Engineer: A glutamate flanked by two serines sits on a helix of the target, a carrier domain-containing protein from Eubacterium. The binder is a nanobody, numbered straight along its chain without an antibody scheme.

The target sequence is MNERITQCVLGAHNRILAEKHIEKESSIDMEIRPRNGITSESIVTLLLDIEDELDIDLDEYLPEIRKCRTIGQLIEIVEMACKK

The starting nanobody is QVQLVESGGGLVQAGGSLRLSCAASGYRISKGILGWFRQAPGKEREGVAAMIDRLGETLYADSVKGRFTISRDKGKNTVYLQMDSLKPEDTATYYCAAGRGFSSPTGDTQWGQGTQVTVSS

Co-folded model of the target and the binder:
Amino acid sequence: MNERITQCVLGAHNRILAEKHIEKESSIDMEIRPRNGITSESIVTLLLDIEDELDIDLDEYLPEIRKCRTIGQLIEIVEMACKK
Amino acid sequence: QVQLVESGGGLVQAGGSLRLSCAASGYRISKGILGWFRQAPGKEREGVAAMIDRLGETLYADSVKGRFTISRDKGKNTVYLQMDSLKPEDTATYYCAAGRGFSSPTGDTQWGQGTQVTVSS
């Protein structure tokens, strides 16, 4: 996994966890679920933060992103978007 | 620059219906959250319904689920709130809002001027 992209995604998720007062740190194995701070609302924040930091557009990858179950899977999709 | 213009408020009897409109200019509905908040006198502003067009999802406050429906016109930057089975407790100023949050609006949230909805018993 690309280190810069990984830190970007984990950082964005950690900011959501902190905002929601969830005492966990993001990791590649962490599930994309409401108990980990990721809901229909906060996923928008997560994706926009990633797009802003990496200067990319994730719209063509949204179908794959909706199928992700873990942060690691999301990172892989973001890596694909960055290679274009 | 983002401009939000609400319309459709008014006085209605309990059990009645109203349809609110919000015309959004300068905002990319496809990227963010566009929705409705309300504030009754002496109460805090609360989220009512939001559209996350990018994800094909909608959000509703528990108090309005099954009674209110948010939708949009695909050819325009306009969102609608259909309010059915209205109750006196729905009385409030309704604000259109554009931003990145629904339950906790972000500091960059853009707000409309508001439209009054009054539901009489």
């Amino acid at each position: 996994m690309n280190e810069r992209i990984t830190q970007c995604v984990l950082g964005a998720h950690n900011r959501i966890l902190a905002e929601k007062h969830i005492e966990k740190e993001s990791s590649i194995d962490m599930e994309i679920r409401p108990r980990n701070g990721i809901t229909s609302e906060s996923i928008v924040t997560l994706l926009l933060d990633i797009e802003d930091e990496l200067d990319i557009d994730l719209d063509e990858y949204l179908p794959e992103i909706r199928k992700c179950r873990t942060i690691g899977q999301l990172i892989e999709i973001v890596e694909m978007a960055c290679k274009k | 620059q983002v401009q939000l213009v609400e319309s459709g408020g008014g006085l209605v009897q309990a059990g009645g219906s109203l349809r609110l409109s919000c015309a959004a200019s300068g905002y990319r509905i496809s990227k963010g959250i566009l929705g409705w908040f309300r504030q009754a006198p002496g109460k805090e502003r609360e989220g009512v319904a939001a559209m996350i067009d990018r994800l094909g999802e909608t959000l509703y406050a528990d108090s309005v689920k099954g009674r209110f429906t948010i939708s949009r016109d695909k050819g325009k930057n306009t969102v609608y709130l259909q309010m059915d089975s209205l109750k006196p407790e729905d009385t409030a100023t309704y604000y259109c809002a554009a931003g990145r949050g629904f339950s906790s609006p972000t500091g960059d949230t853009q707000w409309g001027q508001g439209t009054q909805v009054t539901v009489s018993s």

Analyst: The structures and binding effects here are all computed, and only experiments could confirm them. Each step is compared with the reference, the best design up to that point.

Engineer: The first step pairs R54Y in the nanobody's CDR2 loop with R100L in CDR3. What happens?

Analyst: The starting design has no reliable placement on the target, so neither arginine has known partners. Predicted affinity is lower with the pair. The variant has no reliable placement either, leaving the drop unexplained, and the start remains the reference.

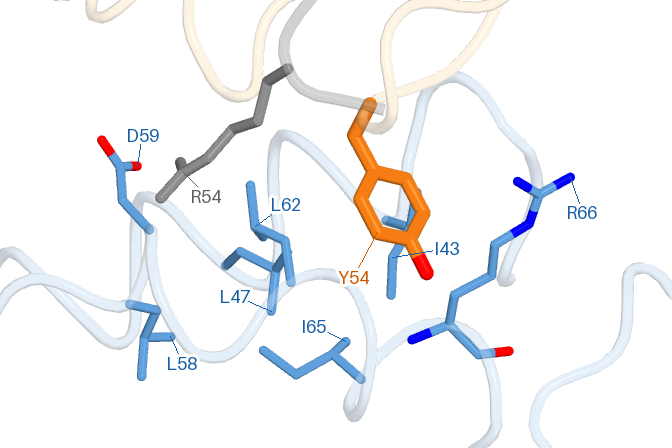
R54Y near target residues including L47, D59, L62 and R66, with the old side chain gray, the new one orange and the target's residues blue. Dashes in these pictures mark polar contacts in a single prediction; some don't hold up in repeat predictions, and the text doesn't count them.

Engineer: What about E57V in CDR2?

Analyst: Binder E57 has no contacts we can trust, and predicted affinity is essentially unchanged. Trading its charge for a small hydrophobic group leaves the pose uncertain, so the swap is dropped.

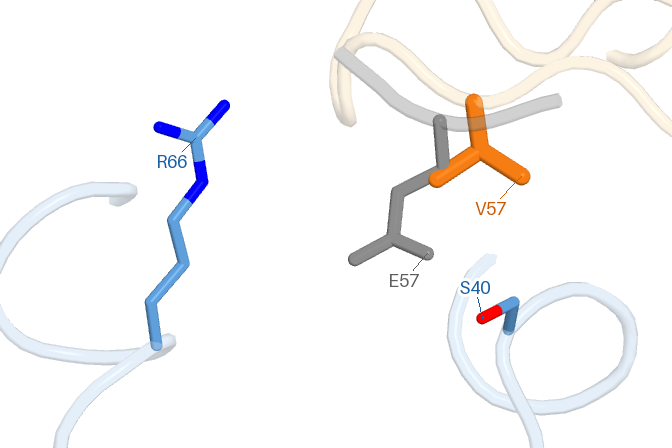
E57V with target S40 and R66.

Engineer: And E57R, reversing that charge?

Analyst: From the same unplaced glutamate, the predicted effect is neutral. The pose is still unresolved, and we keep the reference. Charge at this position does not appear to be what limits the starting design.

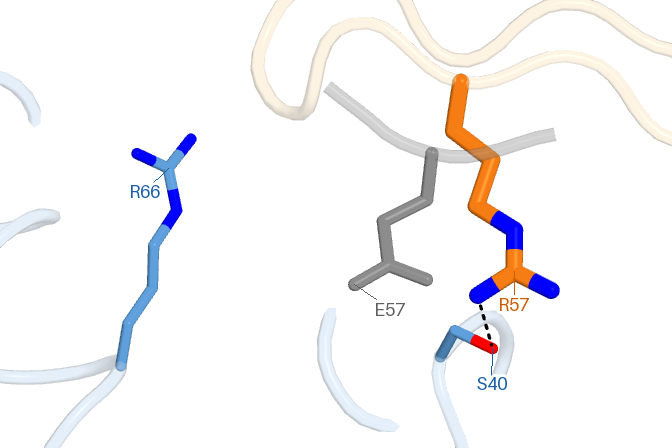
E57R with target S40 and R66.

Engineer: How does R54A in CDR2 fare together with S104N in CDR3?

Analyst: Neither original residue has an established partner. The predicted effect is negative, and no dependable pose emerges to explain it. Both steps that remove binder R54 lose ground, but each includes another swap, so we cannot single out the arginine. The reference stays.

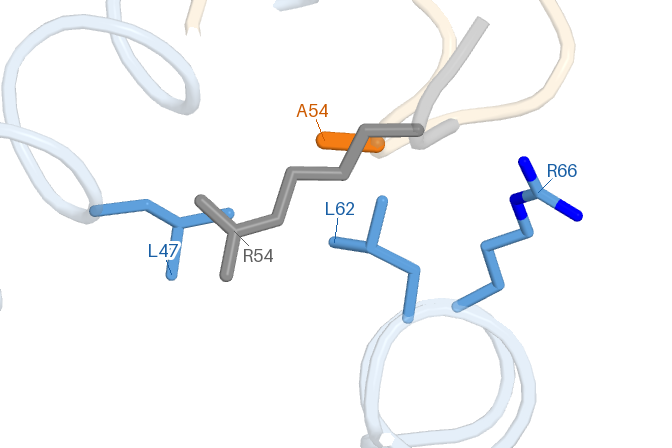
R54A near target L47, L62 and R66, with the old binder overlaid on the new pose.

Engineer: Next come L34I in CDR1 and G101Y in CDR3. What do they do?

Analyst: The leucine and glycine likewise have no assignable contacts. Predicted affinity is higher, and this design becomes the reference. The nanobody now has a defined pose, in which Y101 hydrogen-bonds to target E19 and rests against E19, E41 and T45, while I34 makes no consistent contact. Tyrosine plausibly supplies an anchor that glycine cannot, though I34 could contribute from within the fold.

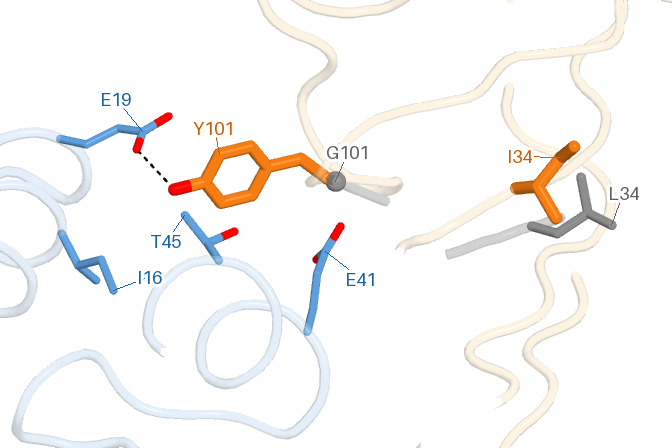
G101Y and L34I with target I16, E19, E41 and T45.

Engineer: What does I52L do in CDR2?

Analyst: Binder I52 only grazes target S40, E41 and V44. The swap has a large positive predicted effect and joins the reference. L52 sits firmly against those same residues. In CDR3, R100 also gains packing with target R15 and E19, and Y101 with K20. Leucine branches farther from the backbone than isoleucine, which probably fits this helix surface better and lets the neighboring loop settle.

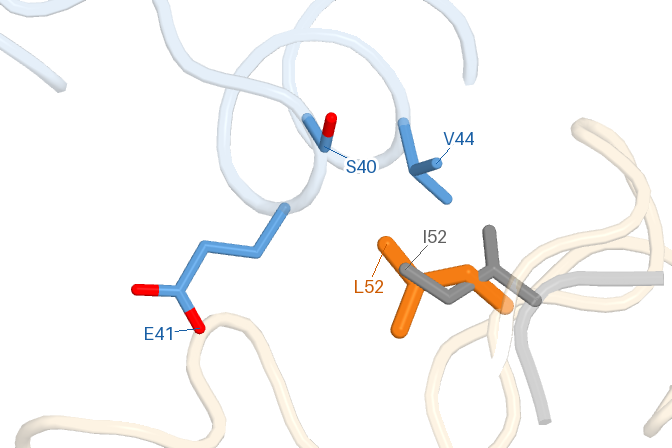
I52L with target S40, E41 and V44.

Engineer: How about S103E in CDR3?

Analyst: Binder S103 hydrogen-bonds to target E41 through both its backbone and its side chain. With glutamate, predicted affinity is much lower. Those bonds give way to a close approach of negative charges, while R100 loses its packing on target R15 and Y101 on K20. Binder R54 gains a backbone hydrogen bond with target R66, and binder D108 no longer crowds E19, but the lost bonds and repulsion at E41 seem to outweigh both. We retain serine.

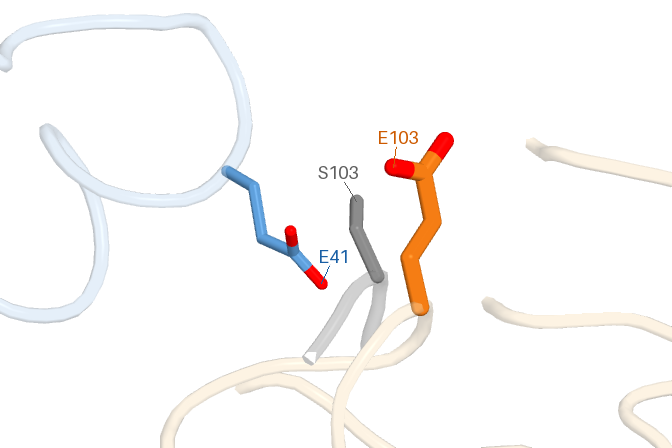
S103E with target E41.

Engineer: Y101F removes just a hydroxyl. What follows?

Analyst: In the reference, Y101 hydrogen-bonds to target E19 and lies against E19, K20, E41 and S42. The predicted effect is strongly negative, so tyrosine stays. F101 holds no lasting contact with the target, despite having the same ring. That suggests the hydroxyl fixes the ring in place among these polar residues.

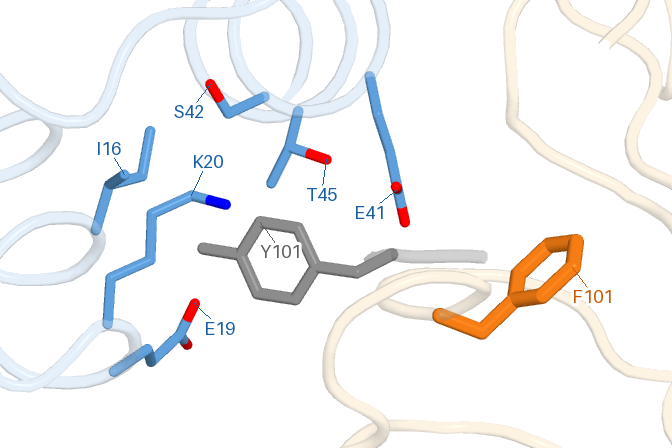
Y101F with target I16, E19, K20, E41, S42 and T45.

Engineer: What comes of G99V, also in CDR3?

Analyst: Binder G99 has no regular contact with the target. Predicted affinity is higher with valine, and the swap is carried forward. V99 only brushes target T45, but Y101 now reaches I16, and binder D108 is no longer close to the like charge of target E19. The benefit may be indirect, with valine restricting a flexible loop to a useful shape.

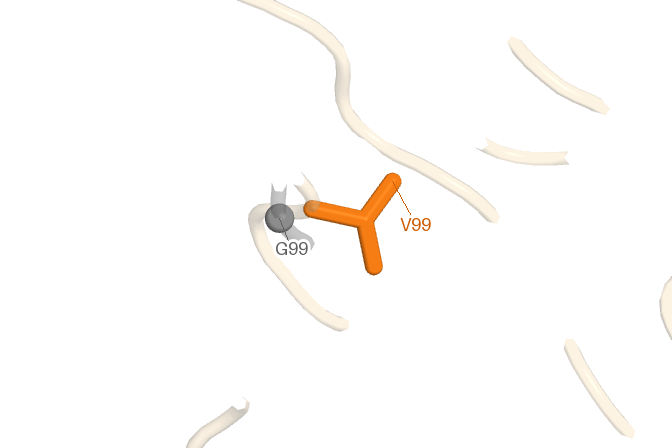
G99V, with no target residue near enough to be drawn.

Engineer: Take E57T in CDR2 together with F102H in CDR3. What is the result?

Analyst: Binder E57 lightly touches target S40, and the backbone of F102 hydrogen-bonds to E41. The pair gives much lower predicted affinity and is discarded. The nanobody no longer has a trustworthy pose. Histidine could make the same backbone bond, so the contacts offer no clear explanation. The earlier swaps at 57 came before there was a defined pose and cannot tell us which change matters here.

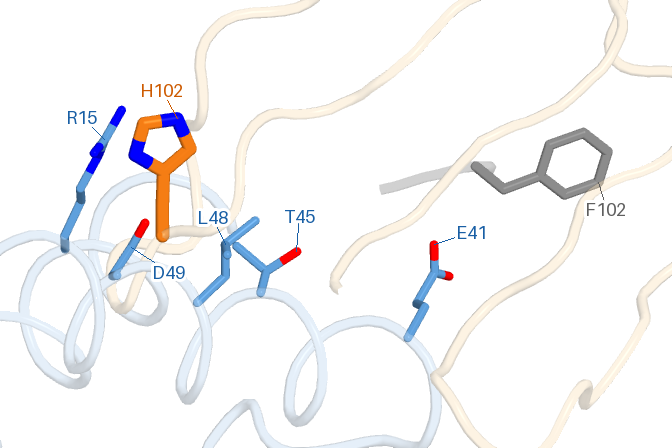
F102H near target R15, E41, T45, L48 and D49, with the variant overlaid on the earlier design's pose.

Engineer: And S103D, with a shorter acid than glutamate?

Analyst: Serine is still making its backbone and side-chain hydrogen bonds to target E41. Here too the predicted effect is large and negative. D103 puts its charge next to E41 without those bonds, and binder I33 and L55 lose their packing on target E41 and S40, respectively. Shortening the acid apparently does not relieve the mismatch, and the reference stands.

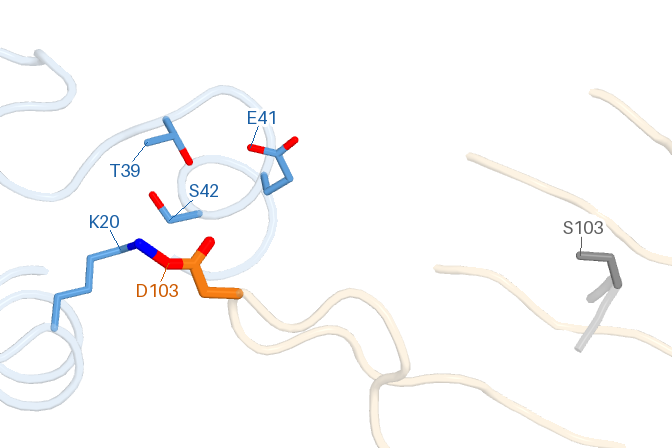
S103D with target K20, T39, E41 and S42, with the old binder overlaid on the new pose.

Engineer: What about a positive charge there, S103K?

Analyst: This again replaces the serine bonded to target E41. Predicted affinity is far lower, and lysine is not kept. K103 makes only glancing contact with E41 and forms no salt bridge. Opposite charge alone seems insufficient when the side chain does not replace the hydrogen bonding it removes.

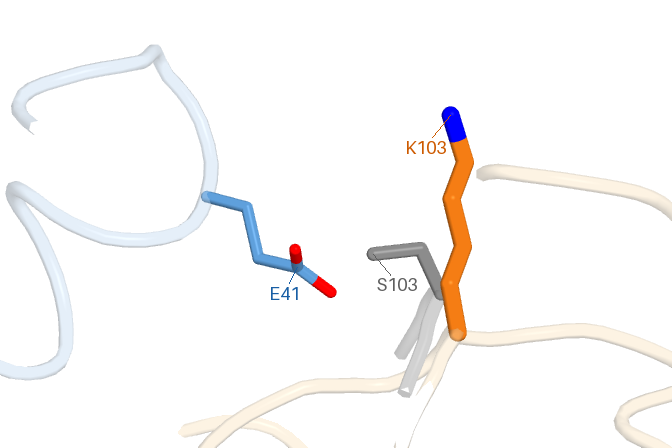
S103K with target E41.

Engineer: How does G32L in CDR1 turn out?

Analyst: Binder G32 just skims target V44 and L48. Leucine has a strongly negative predicted effect, so glycine remains. The variant cannot be placed reliably. Those hydrophobic neighbors might seem to suit leucine, but there may be no room for it, or the loop may need a backbone shape that favors glycine.

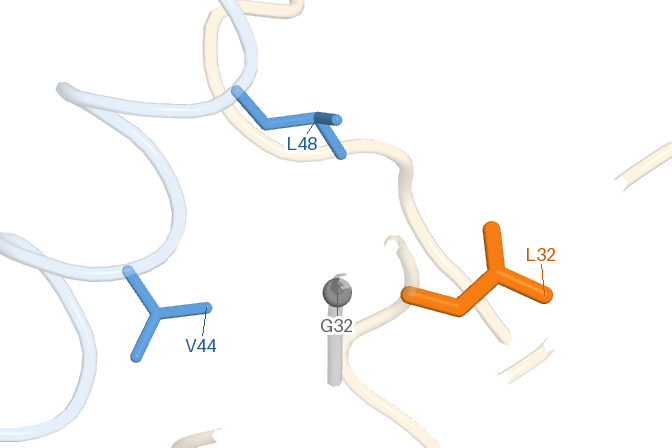
G32L near target V44 and L48, with the variant overlaid on the earlier design's pose.

Engineer: What happens with R100H in CDR3?

Analyst: Binder R100 forms salt bridges with target E19 and D49 and a backbone hydrogen bond with T45. It also lies against R15, E19 and T45, despite sharing R15's charge. With histidine, predicted affinity is much lower, and the pose becomes uncertain. Shorter and mostly uncharged, histidine probably cannot bridge the acids on these neighboring helices. Arginine stays.

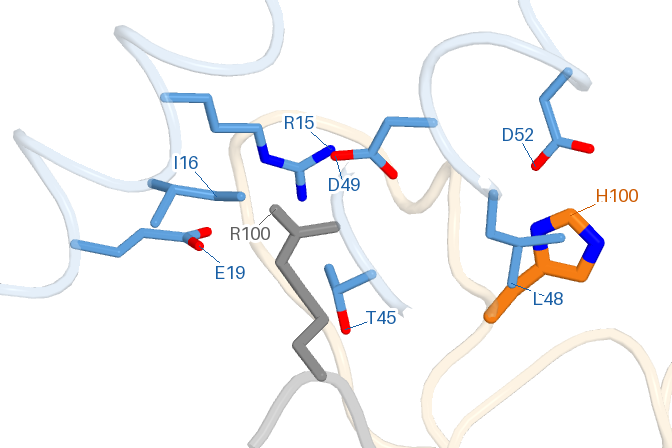
R100H near target residues including R15, E19, T45 and D49, with the variant overlaid on the earlier design's pose.

Engineer: And D108W, farther along CDR3?

Analyst: Binder D108 makes a salt bridge with target R15. The predicted effect is sharply negative, and the swap is set aside. W108 finds no stable partner on the target, so the likely cost is a lost charge pair with no packing gained in return.

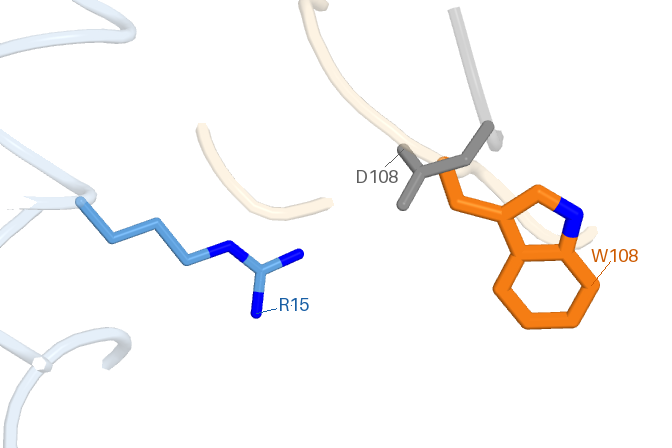
D108W with target R15.

Engineer: What does S103R do?

Analyst: The starting point is again serine's hydrogen bonding to target E41. Predicted affinity is about the same, so the reference is unchanged. R103 forms a salt bridge with E41, which lysine does not. Arginine's broad, hydrogen-bonding tip may engage the carboxylate well enough to make up for losing serine.

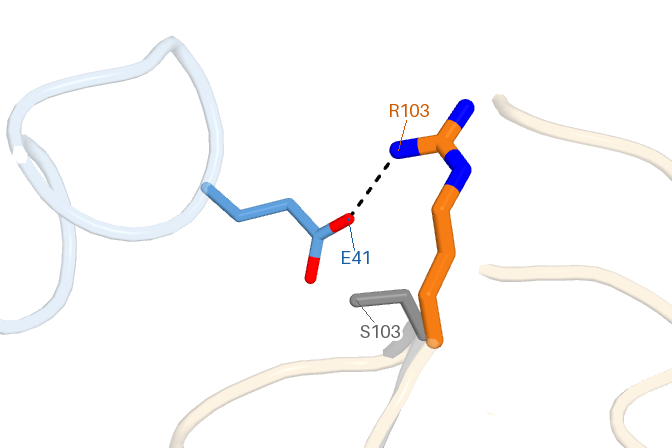
S103R with target E41.

Engineer: Which design is best overall?

Analyst: The one carrying L34I, I52L, G99V and G101Y. Its predicted affinity is far higher than the start's, and its modelled interface is well defined.

Its sequence is QVQLVESGGGLVQAGGSLRLSCAASGYRISKGIIGWFRQAPGKEREGVAAMLDRLGETLYADSVKGRFTISRDKGKNTVYLQMDSLKPEDTATYYCAAVRYFSSPTGDTQWGQGTQVTVSS

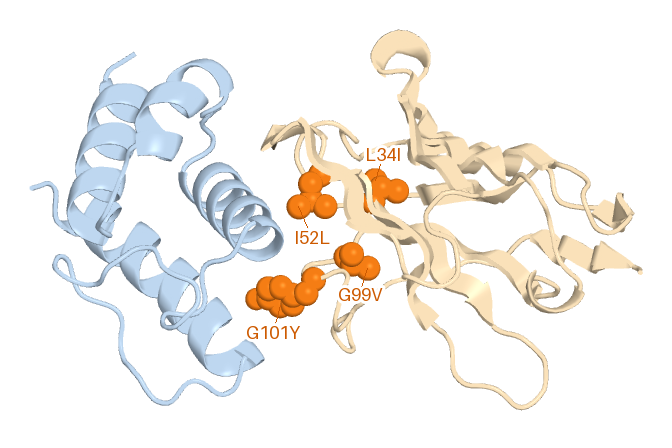
The final complex, with the target pale blue, the binder pale orange and the side chains that differ from the start as orange spheres.

Engineer: So what does this target want from a binder?

Analyst: The predictions favor a CDR3 matched to its charged helices. That means arginine at 100 for target E19 and D49, tyrosine at 101 with its hydroxyl on E19, and aspartate at 108 for R15. Target E41 takes hydrogen bonds from the backbone at 102 and from serine at 103, where arginine is a comparable alternative. Valine at 99 seems to support this loop.

Beside it, the predictions favor hydrophobic packing over target S40, E41 and V44, supplied by binder I33, L55 and leucine at 52. Binder K31 forms salt bridges with target E51, D57 and D59, and binder R54 with E51 and D59, although no step tests either alone.

They disfavor acids or lysine at 103, leucine's bulk at 32, loss of the hydroxyl at 101, and swaps that give up the salt bridges at 100 or 108.